Student: The target is an Smr domain-containing protein from a Spirochaetota bacterium, possibly just one domain of it. Its site is a largely helical surface with an acidic stretch, flanked by hydrophobic and basic residues. The binder is an antibody Fv.

Target sequence: MIKGNTDNSDEYIIIELSDTIDLHCFHPKDIKGILDEFLDNALTKRYKKVEIIHGKGKSVNKSIVHNYLKQDPRIINFFDKPGNWGTTVVILKNGE

Starting design: VH: EVQLVESGGGLVQPGGSLRLSCAASGFVFSFARIHWVRQAPGKGLEWVGWINVDEGETDYADSVKGRFTISADTSKNTAYLQMNSLRAEDTAVYYCARLTARKSYWGQGTLVTVSS VL: DIQMTQSPSSLSASVGDRVTITCRASQDIDFLLAWYQQKPGKAPKLLIYSADILESGVPSRFSGSGSGTDFTLTISSLQPEDFATYYCQQFLNPPRTFGQGTKVEIK

Here is the predicted structure of the unmutated complex.
Amino acid sequence: MIKGNTDNSDEYIIIELSDTIDLHCFHPKDIKGILDEFLDNALTKRYKKVEIIHGKGKSVNKSIVHNYLKQDPRIINFFDKPGNWGTTVVILKNGE
Amino acid sequence: EVQLVESGGGLVQPGGSLRLSCAASGFVFSFARIHWVRQAPGKGLEWVGWINVDEGETDYADSVKGRFTISADTSKNTAYLQMNSLRAEDTAVYYCARLTARKSYWGQGTLVTVSS
Amino acid sequence: DIQMTQSPSSLSASVGDRVTITCRASQDIDFLLAWYQQKPGKAPKLLIYSADILESGVPSRFSGSGSGTDFTLTISSLQPEDFATYYCQQFLNPPRTFGQGTKVEIK
């Protein structure tokens, strides 16, 4: 988190609040429940963007995550994080 | 199977204290947010407060703020509601619950009666 | 705090009737509203989440609509097991307040 209130600066640094969860250590059966709690918390805290680490190579967790996100009205969009980290970026509908 | 079981309700005098327990199973407790909701006899549901077990963050309704404290013990998969300075209007069935915008799991409730 | 106002507070209806219950939020809550059914002596049961999505196992005669501040729960053809009290709850901000409830009774 970077604050940016300024002492004579002509610009602010815009800080977008976000969070990250790492799911690759959890059983597939628990993923939906954990995601539901994580996304509920993110909306409560007014995050516009979150990241979900699910792992690249054994992508049962990725499939579960993406299927969940496709059906969740709290989500505007989601996409793979650039690079090769097994991470999905999620853009949230936060009511503002 | 998700289960939540409240205990610790009973009769207490005004000004007294009581601690309720919410034993949880069937889900990853350490990432859950546990809610307390109460219902006075013949009345509607009133949200009391919550704890985000992961972060320890709590929040409370104004009617109980400063008198009630919610805590959790991850080693026991249990949340607690510590109620102090109890008043007659705190008489209710107290539920613990796991509530999100998509899922709802409730305990059976435990009755707290605040009376002389 | 966001106040949730339900209307009516109670109603009497016959099996087969169409029943409509409204919930109004004191500020814009987008789609962040749930509907619950509660029978005497039991914990509430989730019916509708995100204003209009049926929870798994809930009969299709239940439906939700609305966004922003005005929301409606509809039971298209009332059945004997639907006589209960219904609550809305907003999910935008803590305290996550409930409406005062609507009791649906047998005429």
């Amino acid at each position: 988190m970077i604050k940016g209130n300024t002492d004579n600066s002509d610009e602010y640094i815009i800080i977008e609040l976000s969070d990250t969860i790492d799911l690759h250590c959890f059983h597939p059966k628990d993923i939906k429940g954990i995601l539901d709690e994580f996304l509920d918390n993110a909306l409560t805290k007014r995050y516009k963007k979150v990241e979900i680490i699910h792992g690249k190579g054994k992508s049962v967790n990725k499939s579960i995550v993406h299927n969940y996100l496709k059906q969740d009205p709290r989500i505007i969009n989601f996409f793979d994080k650039p690079g090769n980290w097994g991470t999905t970026v999620v853009i949230l509908k936060n009511g503002e | 199977e998700v289960q939540l079981v409240e205990s610790g309700g009973g009769l207490v005098q005004p000004g007294g204290s009581l601690r309720l327990s919410c034993a949880a199973s069937g889900f990853v407790f350490s990432f859950a947010r546990i809610h307390w909701v109460r219902q006075a006899p013949g009345k509607g549901l009133e949200w009391v407060g919550w704890i985000n077990v992961d972060e320890g963050e709590t929040d409370y309704a104004d009617s109980v703020k400063g008198r009630f404290t919610i805590s959790a013990d991850t080693s026991k998969n249990t949340a607690y509601l510590q109620m102090n300075s109890l008043r007659a209007e705190d008489t209710a069935v107290y539920y613990c619950a796991r509530l999100t915008a998509r899922k709802s799991y409730w305990g059976q409730g435990t009755l707290v009666t605040v009376s002389s | 705090d966001i106040q949730m106002t339900q209307s009516p507070s109670s109603l009497s209806a016959s099996v087969g009737d169409r029943v409509t219950i409204t919930c109004r939020a004191s500020q814009d809550i987008d789609f962040l509203l749930a509907w619950y059914q509660q029978k005497p002596g039991k914990a509430p049961k989730l019916l509708i989440y995100s204003a209009d999505i049926l929870e798994s196992g809930v009969p299709s005669r239940f439906s939700g609509s609305g966004s922003g501040t005005d929301f409606t729960l509809t039971i298209s053809s009332l059945q004997p097991e639907d006589f209960a009290t219904y609550y809305c709850q907003q999910f935008l901000n803590p305290p996550r307040t409930f409406g005062q409830g609507t009791k649906v009774e047998i005429k």

How should I read the comparisons?

Tutor: The structures are computed, and every verdict on binding reflects a prediction model's rating of the interface, with nothing measured. Each round is built on, and compared with, the current lead. Binder residues carry VH or VL, and all others are the target's. Numbering runs sequentially along each chain.

Student: The first round swaps VH V to M at position 28, VH R to H at position 102 and VL S to W at position 50. What happens?

Tutor: VH V28 rests against D30 and I34, VH R102 meets Y68 and R74 and forms a salt bridge with D72, and VL S50 grazes P73. The variant is far inferior by the score. It has no reliable pose, so contacts cannot identify the culprit.

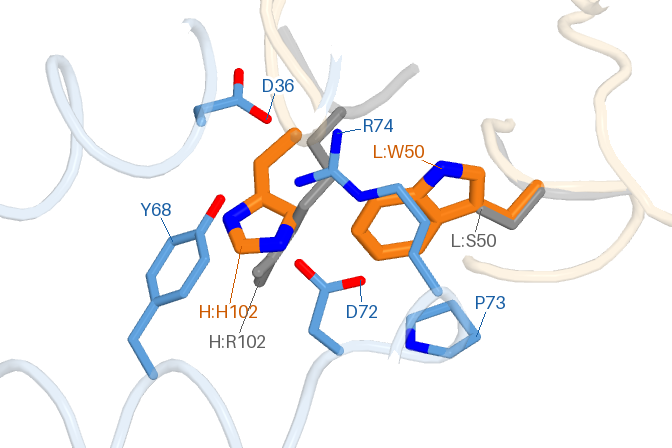
VH R to H at position 102 and VL S to W at position 50 are overlaid on the earlier pose near D72, P73 and R74, with old side chains gray, new ones orange and target residues blue. Dashes in these pictures mark polar contacts in a single prediction; a bond that most other predictions lack is treated as absent in the text.

Student: What about VH V to Y at position 28, VH K to R at position 103 and VL N to Y at position 93?

Tutor: VH V28 touches D30 and I34, VH K103 brushes D36, and VL N93 hydrogen-bonds to R46. This combination scores as inferior. VH Y28 lies against F26 and I34, and VH R103 pairs with D36, but VH T100 loses its hydrogen bond there, while VL Y93 merely leans on R46. Those lost bonds may outweigh the gains.

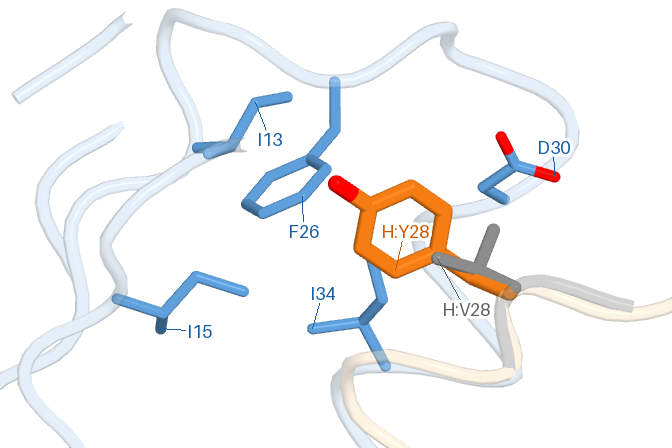
VH V to Y at position 28 appears near F26, D30 and I34, with the old binder overlaid on the new pose.

Student: And VH E to T at position 57, VH L to F at position 99 and VL F to W at position 91?

Tutor: VH E57 forms a salt bridge with K45, while VH L99 and VL F91 just reach D40. The result is far inferior, with no dependable pose. Losing the charge pair or crowding D40 could each be responsible.

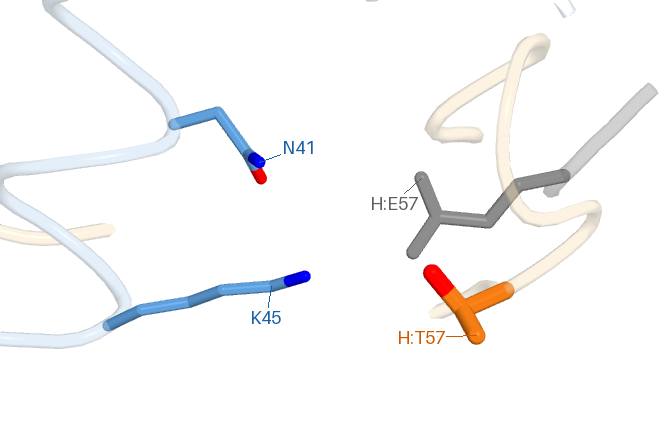
VH E to T at position 57 is shown with N41 and K45.

Student: How does VH F to L at position 31 do alone?

Tutor: VH F31 sits against F26 and I34. The score is about level, so the current lead stays. Leucine keeps both contacts, suggesting that a smaller hydrophobic group can serve here. VH A32 gains contact with E37, while VH T100 loses its bond to D36.

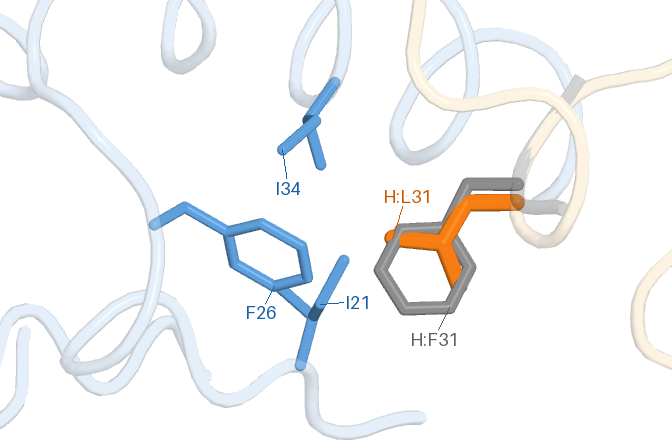
VH F to L at position 31 is shown with I21, F26 and I34.

Student: What of VH R to W at position 33 with VL D to N at position 30?

Tutor: VH R33 makes a backbone hydrogen bond with E37 and also bonds to N41, and VL D30 pairs with K93. By the score, this is far inferior. No trustworthy pose emerges. A bulky ring may fit that polar spot poorly, though neither swap is isolated.

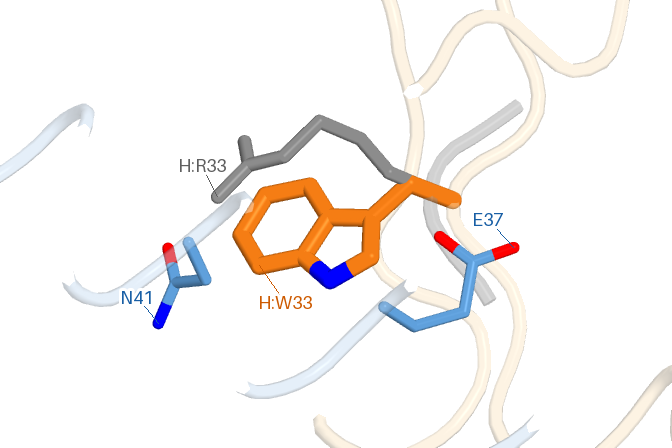
VH R to W at position 33 is drawn beside E37 and N41.

Student: And VL D to E at position 30, where the aspartate has that salt bridge with K93?

Tutor: It is essentially a tie and is not kept. The longer acid pairs with R46 instead and hydrogen-bonds to the backbone of G95, while VL F31 slips off P73. The exchanges appear to cancel.

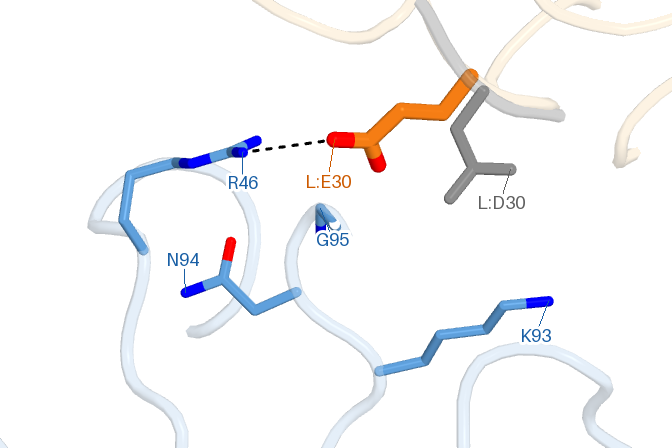
VL D to E at position 30 appears with R46, K93 and G95.

Student: What does VL L to R at position 92 do?

Tutor: VL L92, in CDR-L3, has no stable target contact. The swap is superior by the score and enters the current lead. Arginine hydrogen-bonds to N94 and the backbone of L43, and lies along R46. Its reach and hydrogen-bond donors probably outweigh that neighboring positive charge. Other contacts shift too: VH A101 gains a backbone bond with D40, while the links from VH T100 to D36 and VL D30 to K93 lose their hydrogen bond and salt bridge, respectively.

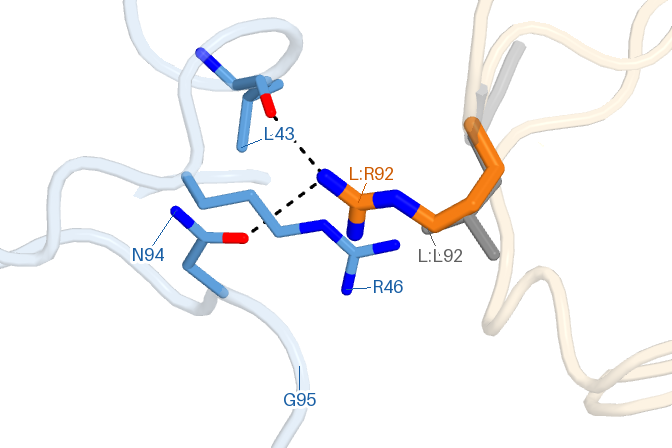
VL L to R at position 92 is shown with L43, R46 and N94.

Student: How about VL S to W at position 50 by itself?

Tutor: VL S50 only skims P73. The score hardly moves, and serine stays. Tryptophan covers D72, P73 and R74, but VH W50 leaves T44, so gains may be offset elsewhere. This hints that the VH swaps drive the first round's drop, although the background differs.

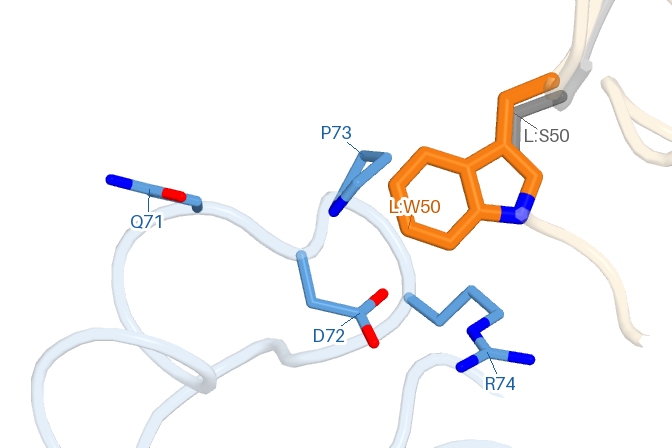
VL S to W at position 50 is drawn with D72, P73 and R74.

Student: What follows from VH F to I at position 31, VH A to P at position 101 and VL R to P at position 92?

Tutor: VH F31 now touches I21, I34, E37 and F38, VH A101 has its backbone bond with D40, and VL R92 engages L43, R46 and N94. The trio is far inferior and cannot be placed with confidence. Proline lacks a backbone amide hydrogen and restricts loop shape, so either proline could disrupt those bonds.

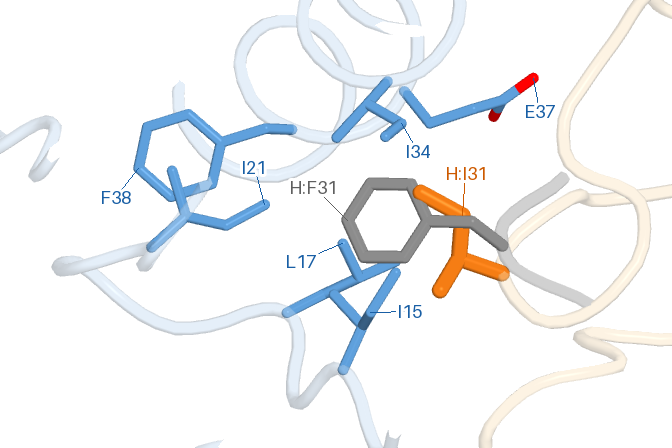
VH F to I at position 31 appears among I21, I34, E37 and F38.

Student: And VH R to N at position 33, VL D to S at position 30 and VL N to T at position 93?

Tutor: VH R33 bonds with E37 and N41, VL D30 now lacks a steady partner, and VL N93 bonds to R46. This set scores as superior, and all three carry forward. VH N33 keeps the old bonds and adds one to E37, and VH T100 regains its bond to D36. VL S30 and VL T93 make little or no contact. A compact amide plausibly suits this helix face, but the credit belongs to the set.

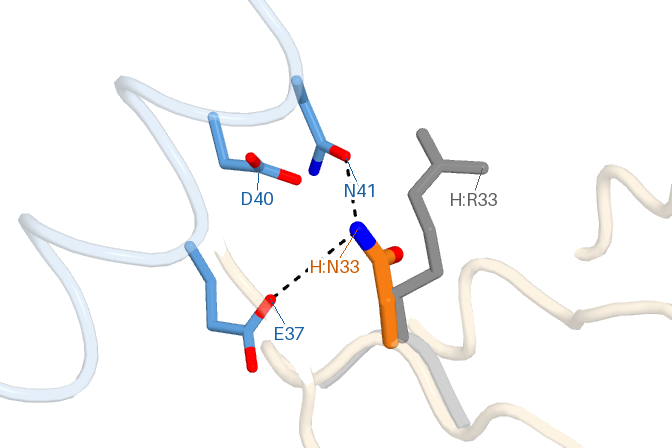
VH R to N at position 33 is shown with E37, D40 and N41.

Student: What about VH A to R at position 32 with VL I to F at position 53?

Tutor: VH A32 grazes E37, and VL I53 rests on P73. The variant is about even with the current lead, which stands. VH R32 spreads over G33, I34 and E37, and VL F53 stays on P73. VH F31 loses I21, perhaps offsetting the added contact.

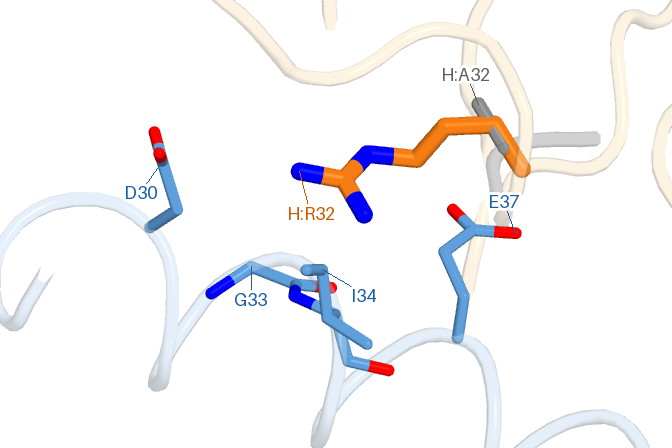
VH A to R at position 32 is drawn beside G33, I34 and E37.

Student: How do VH R to D at position 98 and VL F to I at position 91 fare?

Tutor: VH R98 forms a salt bridge with E37, and VL F91 lightly touches D40 and T44. The pair is inferior by the score. VH D98 puts a negative charge near E37, and VL I91 has no steady contact. Turning attraction into repulsion is the likely cost, despite a new salt bridge from VH K103 to D36.

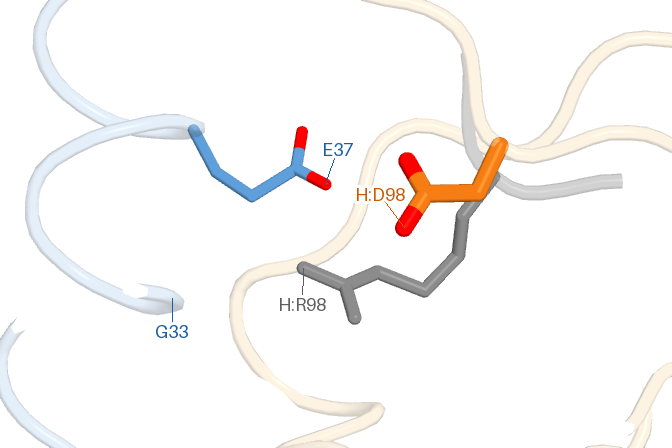
VH R to D at position 98 appears with G33 and E37.

Student: And VH N to K at position 52, VH T to P at position 100 and VL R to Q at position 96?

Tutor: VH N52 brushes N41. VH T100 bonds to D36 and lies against E37 and D40, while VL R96 pairs with D40 and bonds to T44. The outcome is far inferior, without a credible pose. Removing both a hydroxyl and a positive charge from the acidic helix's partners may explain it.

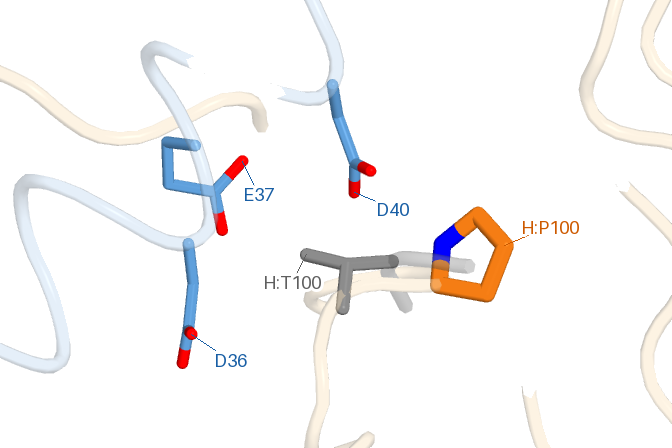
VH T to P at position 100 is shown with D36, E37 and D40.

Student: What of VH L to V at position 99 with VL F to L at position 31?

Tutor: VH L99 skims D40, and VL F31 presses against R74 and K93. The score marks this as far inferior. VH V99 remains marginal, VL L31 makes no lasting contact, and VH T100 loses its D36 bond. The ring probably offers those long side chains a surface that leucine cannot, though the VH swap may contribute.

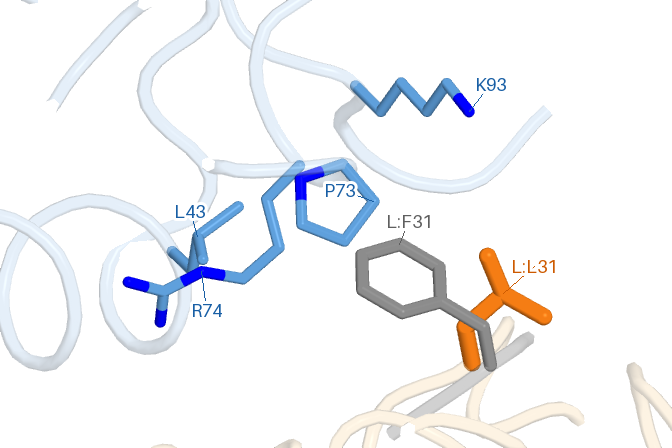
VL F to L at position 31 is drawn with P73, R74 and K93.

Student: How about VL I to H at position 53 and VL P to L at position 94?

Tutor: VL I53 sits on P73, and VL P94 on T44. This variant is superior and becomes the current lead. VL H53 keeps P73, while VL L94 scarcely reaches T44. VH N33 gains packing against E37 and VH R102 against D36, but the backbone bond from VH N33 and the bond from VL R92 to N94 disappear. These contacts do not clearly explain the gain.

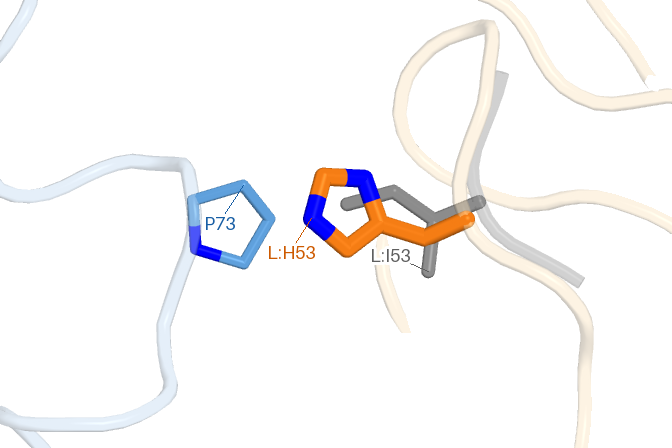
VL I to H at position 53 appears beside P73.

Student: And VH F to L at position 31 together with VH L to Y at position 99?

Tutor: VH F31 contacts I21, F26 and I34, and VH L99 grazes D40. By the score, the pair is inferior. VH L31 misses I21, and VH Y99 finds no stable partner. Since the leucine swap alone is neutral in an earlier background, tyrosine is the likelier cause, perhaps by disturbing CDR-H3.

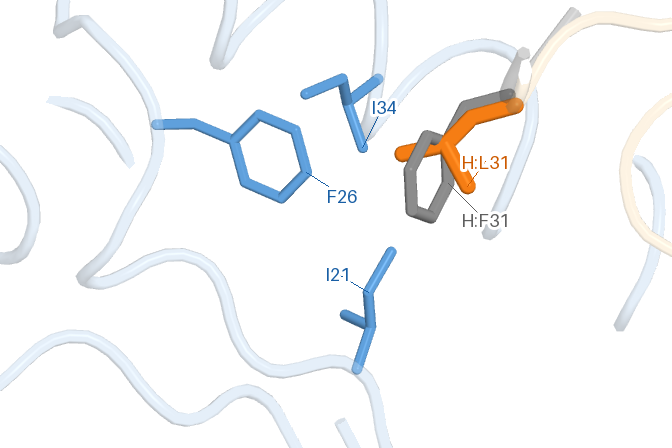
VH F to L at position 31 is drawn near I21, F26 and I34.

Student: What happens with VH A to T at position 101 and VH R to Q at position 102?

Tutor: VH A101 just reaches D40, and VH R102 lies against D36 and R74. The score is about unchanged, so neither is kept. VH T101 makes a backbone bond with D40. VH Q102 retains both contacts, adds P73 and bonds to D72, suggesting that positive charge is dispensable there.

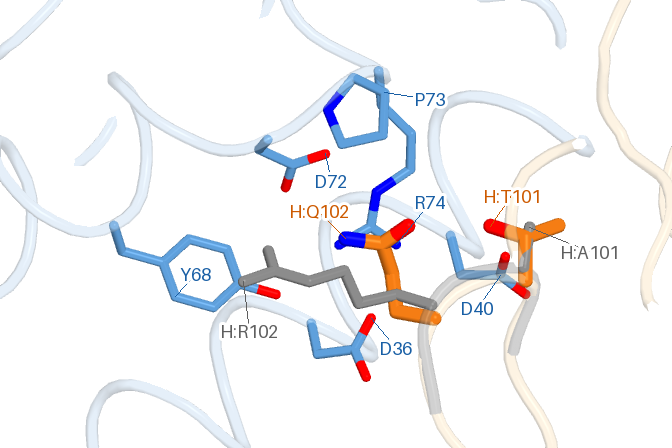
VH A to T at position 101 and VH R to Q at position 102 are shown with D36, D40, D72 and R74.

Student: Which design is best overall?

Tutor: It is this one: VH: EVQLVESGGGLVQPGGSLRLSCAASGFVFSFANIHWVRQAPGKGLEWVGWINVDEGETDYADSVKGRFTISADTSKNTAYLQMNSLRAEDTAVYYCARLTARKSYWGQGTLVTVSS VL: DIQMTQSPSSLSASVGDRVTITCRASQDISFLLAWYQQKPGKAPKLLIYSADHLESGVPSRFSGSGSGTDFTLTISSLQPEDFATYYCQQFRTLPRTFGQGTKVEIK

It carries VH N33 with VL S30, VL H53, VL R92, VL T93 and VL L94. It is far superior to the start by the score, and its interface is confidently predicted.

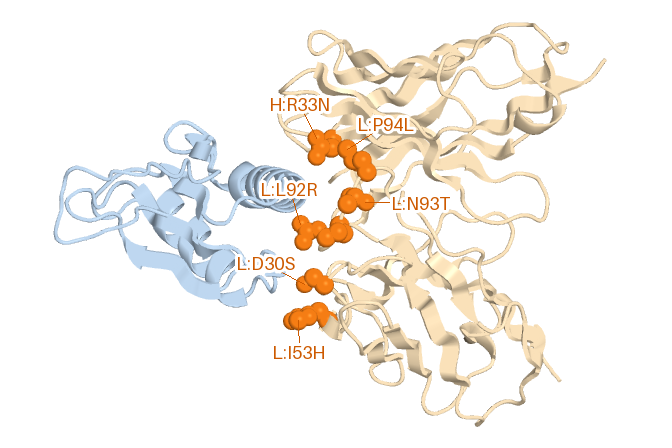
The whole final complex shows the target in pale blue and the binder in pale orange, with side chains that differ from the start as orange spheres.

Student: So what does this target want from a binder?

Tutor: The predictions favor positive charges and compact hydrogen-bonding groups along the acidic helix: VH R98 at E37, VL R96 at D40 and T44, VH T100 at D36, and VH N33 at E37 and N41. Toward its end, they favor a long donor, VL R92, reaching the backbone of L43, while VH E55 pairs with K45.

On the flanks, they favor hydrophobic or flat surfaces. VH V28 and VH F31 cover F26 and I34, VL F31 lies against P73, R74 and K93, and VL H53 shares P73 with VL Y49 and VL S50.

They argue against an acid at VH position 98, tryptophan at VH position 33, prolines in CDR-H3, replacing VH L99 or removing the ring of VL F31, though each warning comes from combined swaps. Extra contact from a larger side chain does not by itself improve predicted binding.